# Fitting a helical minibinder to sigma-24

A tryptophan, flanked by arginines and lying beside a patch of leucine, valine and phenylalanine side chains, marks this site on RNA polymerase subunit sigma-24 from Trabulsiella. The binder has 82 residues in three helices. Helix 2 runs across the tryptophan and the patch, while helix 1 and the end of helix 3 meet the surrounding surface.

Target: MSQLTDGEIRQVMPHLQRFALWLTRNPHSAEDLVQSCLTKALTRQPPNEDAHSLRAWLFTILYRQFIDGERRRKRYMKLLTFFTGEETLGYSTESLAIADDTLAQFATLPTDYRAILLLVSVEGLSYKEVAETLDIPPGTVMSRLSRARKLLHEKLEGKATPLPLRRLK

Starting binder: MELLKKYIEVIDDFIETYKEIMSSDEVSKEDKYKFTDKATTLFIAMWVVTEKDDEKENLTEDEKEVIEEAKEKLKKFRKALQ

The structures are models, and every verdict on whether binding improves, weakens or holds comes from computation, not measurement. Each mutant carries substitutions in the binder and is compared with the incumbent, the best design so far, from which it is made.

## Aromatic side chains on helices 1 and 2

Asp13→Thr + Phe43→Thr is predicted to be neutral. On helix 1, position 13 gives up its hydrogen bond to the target's Ser95. On helix 2, threonine fails to maintain the ring's contact with the target's Ser121 and Val122. Neither interaction seems essential, and the starting design remains the incumbent.

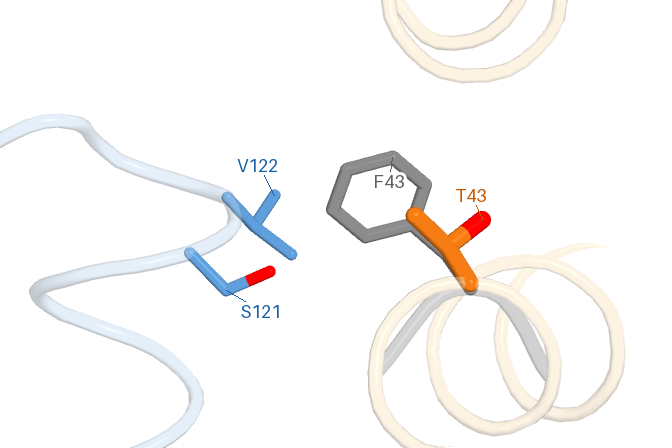
Phe43→Thr beside the target's Ser121 and Val122, with the old side chain gray, the new one orange and target residues blue. Dashes in these pictures mark polar contacts in a single prediction; only those that persist from model to model count as bonds in the text.

Tyr7→Ile + Phe43→His ranks worse. In the incumbent, Tyr7 rests against the target's Ile98. The mutant cannot be placed reliably on the target, so its contacts offer no explanation.

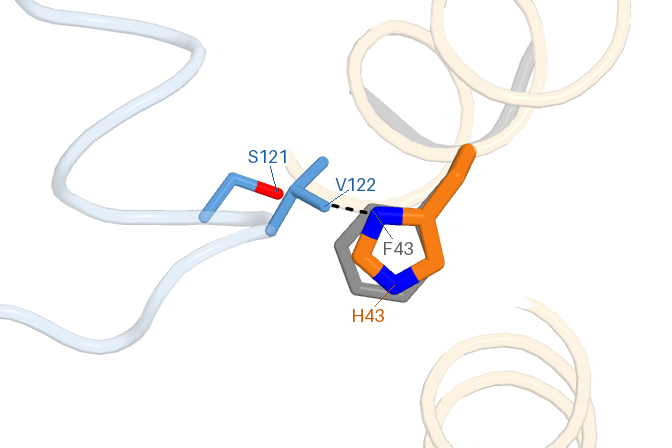
Phe43→His near the target's Ser121 and Val122.

Phe14→Tyr + Ala45→Val scores far below the incumbent. The binder's Phe14 originally lies against the target's Ser95, Leu96 and Ala99, and Ala45 against the target's Leu156. Either enlarged side chain might fit poorly, but the mutant's placement is again uncertain.

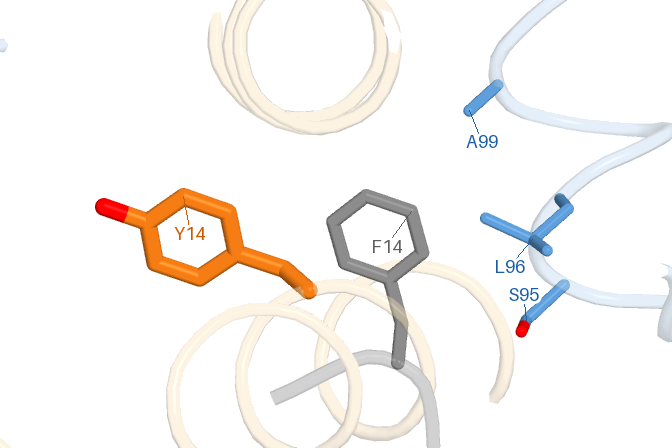
Phe14→Tyr, overlaid on the incumbent's pose, with the target's Ser95, Leu96 and Ala99.

## The tryptophan patch and its surroundings

Phe35→Val + Asp37→Asn ranks level with the incumbent. Valine loses the ring's contacts with the target's Leu89 and Leu96. Position 37 trades the target's Leu21 and a salt bridge to Arg25 for contact with Trp22, suggesting that this charge pair is dispensable.

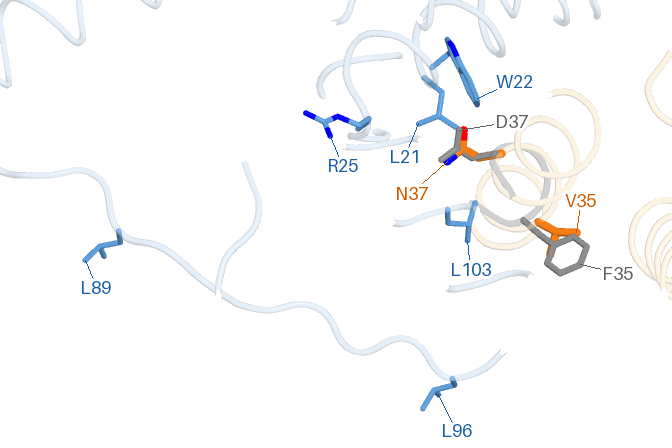
Phe35→Val + Asp37→Asn among the target's Leu21, Trp22, Arg25, Leu89 and Leu96.

Thr40→Leu + Ala45→Phe is expected to make little difference. Leucine keeps the target's Arg18 and Trp22 and adds Leu118, while phenylalanine reaches beyond the target's Leu156 to Thr102, Phe106 and Leu152. Helix 1 loses some contacts, which may offset these gains.

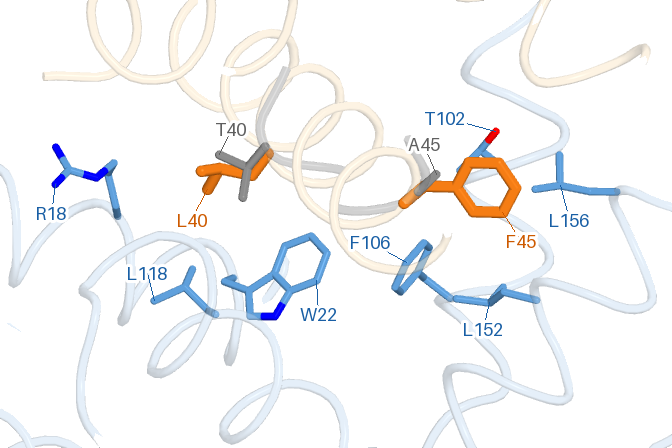
Thr40→Leu + Ala45→Phe with the target's Arg18, Trp22, Phe106, Leu118 and Leu156.

Phe14→Ile + Gln82→Val scores about the same as the incumbent. Isoleucine has no lasting contact where the ring met the target, and the binder's terminal valine only grazes the target's His15, Arg18 and Val122. The ring at 14 appears replaceable.

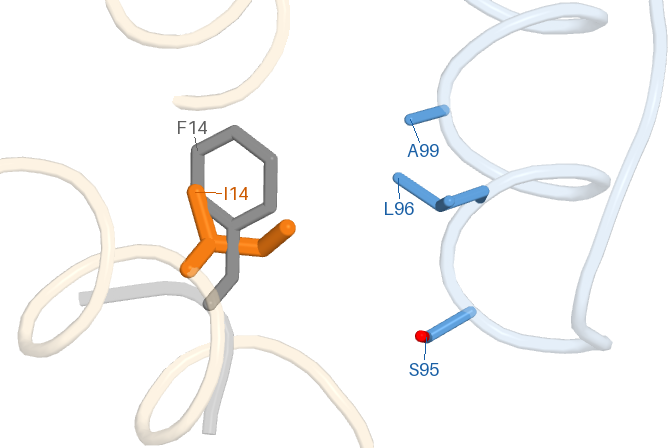
Phe14→Ile opposite the target's Ser95, Leu96 and Ala99.

Asp37→Ser + Phe43→Tyr is also predicted to be neutral. Serine keeps the target's Leu21 but drops the Arg25 salt bridge, and tyrosine covers the target's Ser121 and Val122 as phenylalanine does.

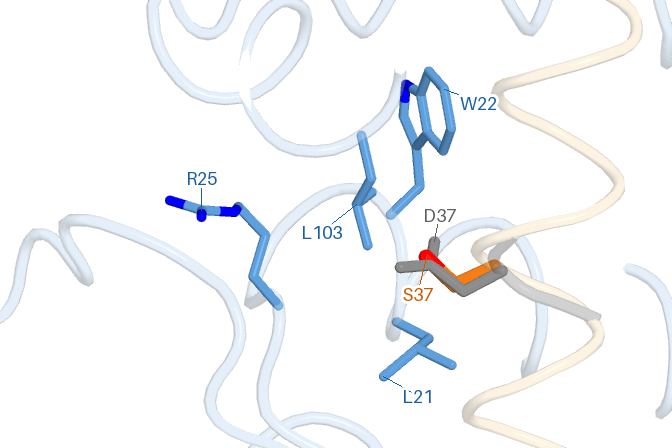
Asp37→Ser near the target's Leu21, Trp22, Arg25 and Leu103.

Asp37→Asn + Thr40→Leu ranks better and becomes the incumbent. Asparagine makes only glancing contacts, whereas leucine spans the target's Arg18, Trp22, Leu118 and Val122. A longer nonpolar side chain plausibly suits this greasy surface. Still, each substitution has already appeared in a neutral pair, so neither earns sole credit.

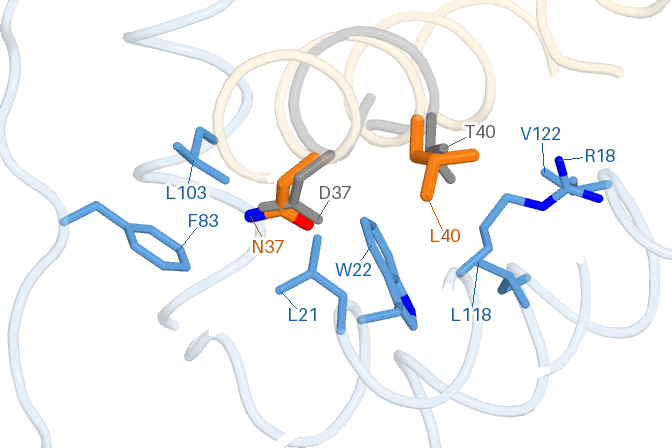
Asp37→Asn + Thr40→Leu with the target's Arg18, Leu21, Trp22, Leu118 and Val122.

Thr41→Ser scores far above the incumbent and is carried forward. Both side chains touch the target's Trp22, Thr102, Leu103 and Phe106, so a change of partners does not explain the gain. Nearby, the binder's Asn37 settles against the target's Trp22 and Lys38 against its Asp100, although more distant contacts are lost. Removing threonine's methyl group may relieve crowding and let helix 2 seat more comfortably.

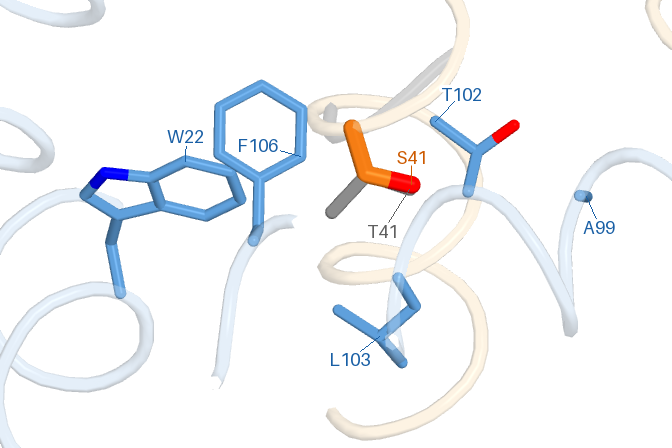
Thr41→Ser amid the target's Trp22, Thr102, Leu103 and Phe106.

## Along the target helix bearing Ile98 and Asp100

Tyr7→Phe + Lys52→Arg is expected to hurt. Without its hydroxyl, the ring at 7 only brushes the target's Ile98 and Thr102, while arginine preserves lysine's contact with the target's His153. The binder's Asn37 also leaves the target's Trp22. Looser packing at these spots may outweigh contacts regained elsewhere.

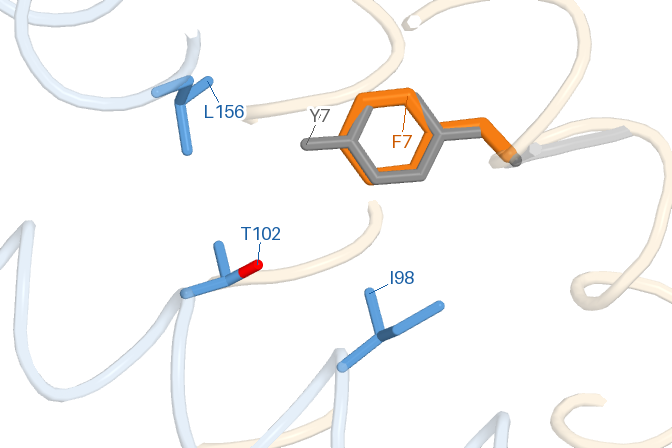
Tyr7→Phe near the target's Ile98, Thr102 and Leu156.

Phe35→Lys + Lys38→Gln is predicted to be beneficial, and both substitutions join the incumbent. Glutamine replaces a salt bridge to the target's Asp100 with a hydrogen bond and also meets Ala99. Position 35 largely withdraws from the target's Leu89 and Leu96. A neutral amide may cost less to shield from water than a charge, though the two effects are not separated.

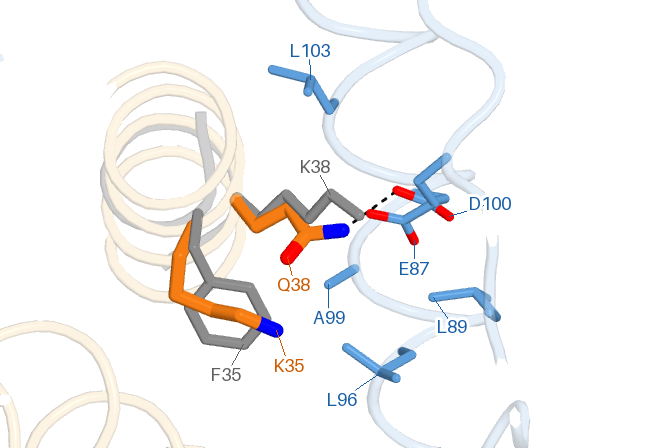
Phe35→Lys + Lys38→Gln with the target's Leu89, Leu96, Ala99 and Asp100.

## Helix 2 opposite the target's Leu156

Ala45→Ile + Lys52→Met ranks far worse. Isoleucine adds the target's Gln105 and Phe106 to Leu156, and methionine adds the target's Arg149 and Lys150 to His153. However, the binder shifts, and its Lys6 and Tyr7 come off the target's Ile98. Extra local contacts need not mean a better overall fit.

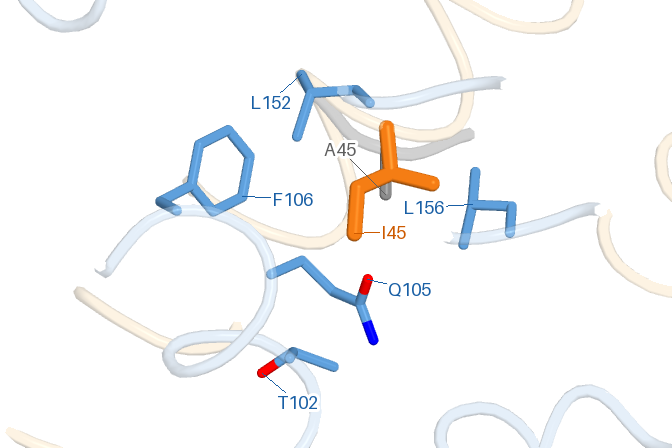
Ala45→Ile beside the target's Gln105, Phe106 and Leu156.

Leu40→Phe + Ala45→Pro is predicted to be strongly deleterious. Phenylalanine misses the target's Leu118, and position 45 moves from the target's Leu156 to Thr102. Proline cannot donate a backbone hydrogen bond and probably strains helix 2, although the ring may contribute to the loss.

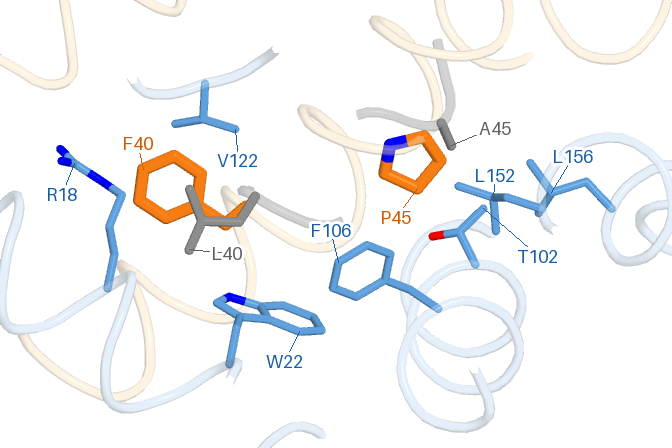
Leu40→Phe + Ala45→Pro with the target's Arg18, Trp22, Thr102, Val122 and Leu156.

Ala45→Ile alone scores far below the incumbent. It touches the target's Thr102, Phe106 and Leu156, but the binder again moves, and helix 1 loses contacts with the target's Ile98 and Leu156. Size is an incomplete explanation, since phenylalanine was tolerated here in an earlier pair. Branching next to the backbone, shared by isoleucine and valine, is a likelier problem.

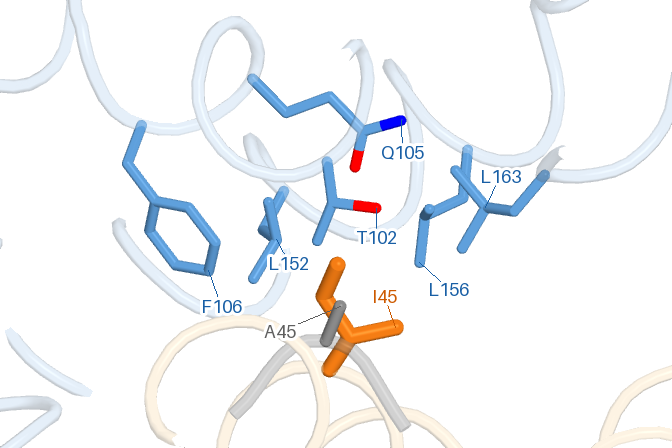
Ala45→Ile among the target's Thr102, Phe106, Leu152 and Leu156.

## Helix 3 and the flanks of the interface

Phe14→Tyr + Glu55→Lys leaves the ranking about unchanged. Tyrosine keeps the target's Ala99 but loses Ser95, and lysine brings a positive charge near the target's Arg149 without evident net cost. Tolerance of tyrosine here points toward valine as the trouble in the earlier Phe14→Tyr + Ala45→Val mutant, although the backgrounds differ.

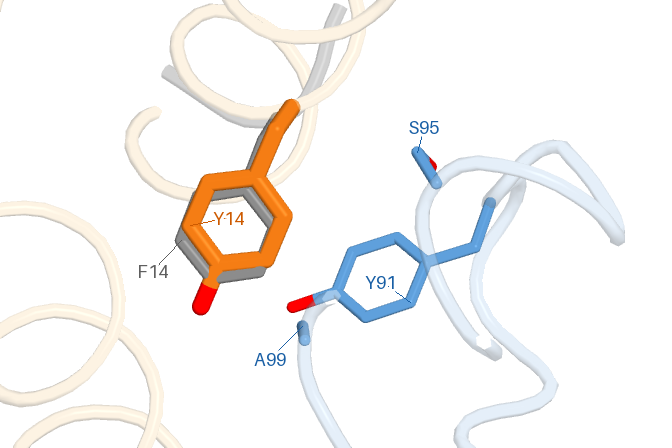
Phe14→Tyr near the target's Tyr91, Ser95 and Ala99.

Leu81→Tyr, at the end of helix 3, is expected to hurt. Leucine hydrogen-bonds through its backbone to the target's Arg18. Tyrosine also bonds to that arginine and lies against it and the target's Val122. These local contacts do not explain the drop, which may reflect rearranged contacts on helices 1 and 2.

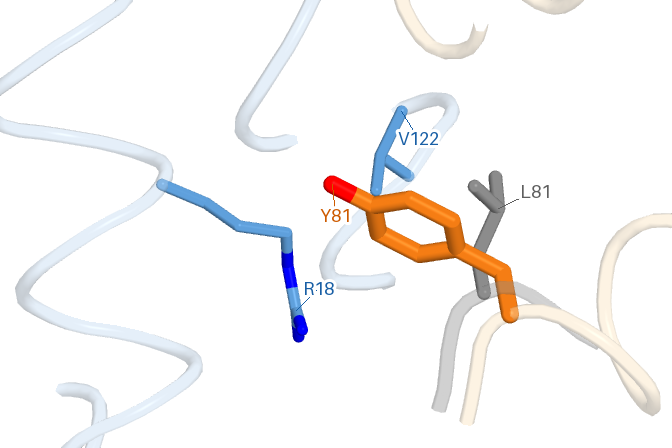
Leu81→Tyr beside the target's Arg18 and Val122.

Arg78→Lys scores on a par with the incumbent. Both long, positive side chains donate a hydrogen bond from helix 3 to the backbone of the target's Ser121.

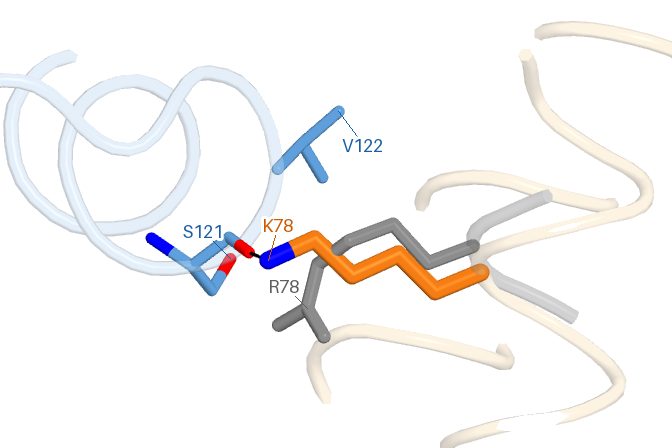
Arg78→Lys with the target's Ser121 and Val122.

For Gln38→Met + Arg78→Gly, the prediction is neutral. Methionine exchanges the hydrogen bond to the target's Asp100 for contact with Leu96 and keeps Ala99, while glycine loses the bond to the target's Ser121. Either these bonds contribute little or the new packing compensates.

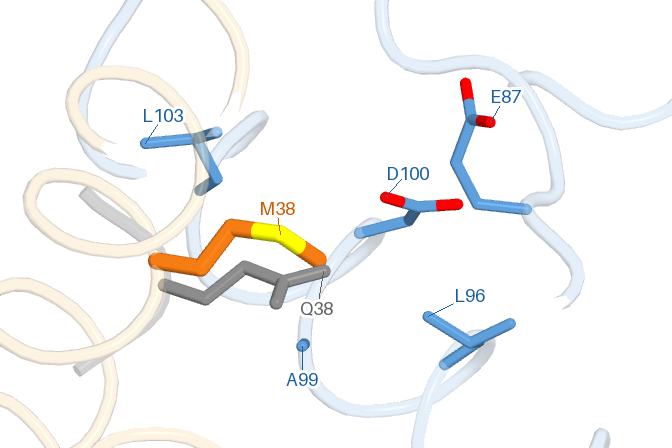
Gln38→Met near the target's Leu96, Ala99 and Asp100.

## The interface as a whole

The best design carries Phe35→Lys + Asp37→Asn + Lys38→Gln + Thr40→Leu + Thr41→Ser, all on helix 2. It ranks far better than the start, and its interface is predicted with confidence.

Final binder: MELLKKYIEVIDDFIETYKEIMSSDEVSKEDKYKKTNQALSLFIAMWVVTEKDDEKENLTEDEKEVIEEAKEKLKKFRKALQ

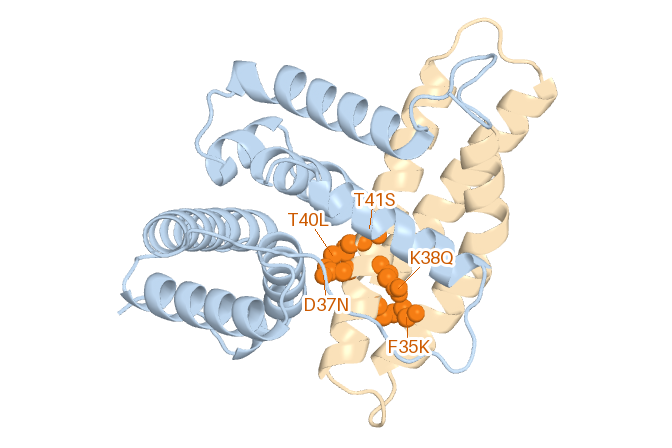
The final complex, with the target pale blue, the binder pale orange and side chains that differ from the start as orange spheres.

The predictions favor a binder whose helix 2 fits closely across the target's Trp22 and the adjoining nonpolar patch. Serine in place of threonine at binder position 41 is the clearest single gain. Leucine at 40 with asparagine at 37 is favored as a pair, as is lysine at 35 with glutamine at 38. The binder's Ile44, Trp47 and Val48 extend the hydrophobic face toward the target's Arg149 and His153, though no substitution tests them.

The flanks look more forgiving: mutants lacking the ring at binder position 14 or 43, or the hydrogen bond from 13 or 78, can hold their rank. The predictions favor keeping Leu81 over tyrosine and, less certainly, keeping Tyr7, which is only changed in pairs. They also favor alanine at 45 over isoleucine, and probably over valine and proline. Above all, they argue against side chains that gain local contacts while pushing the binder out of position.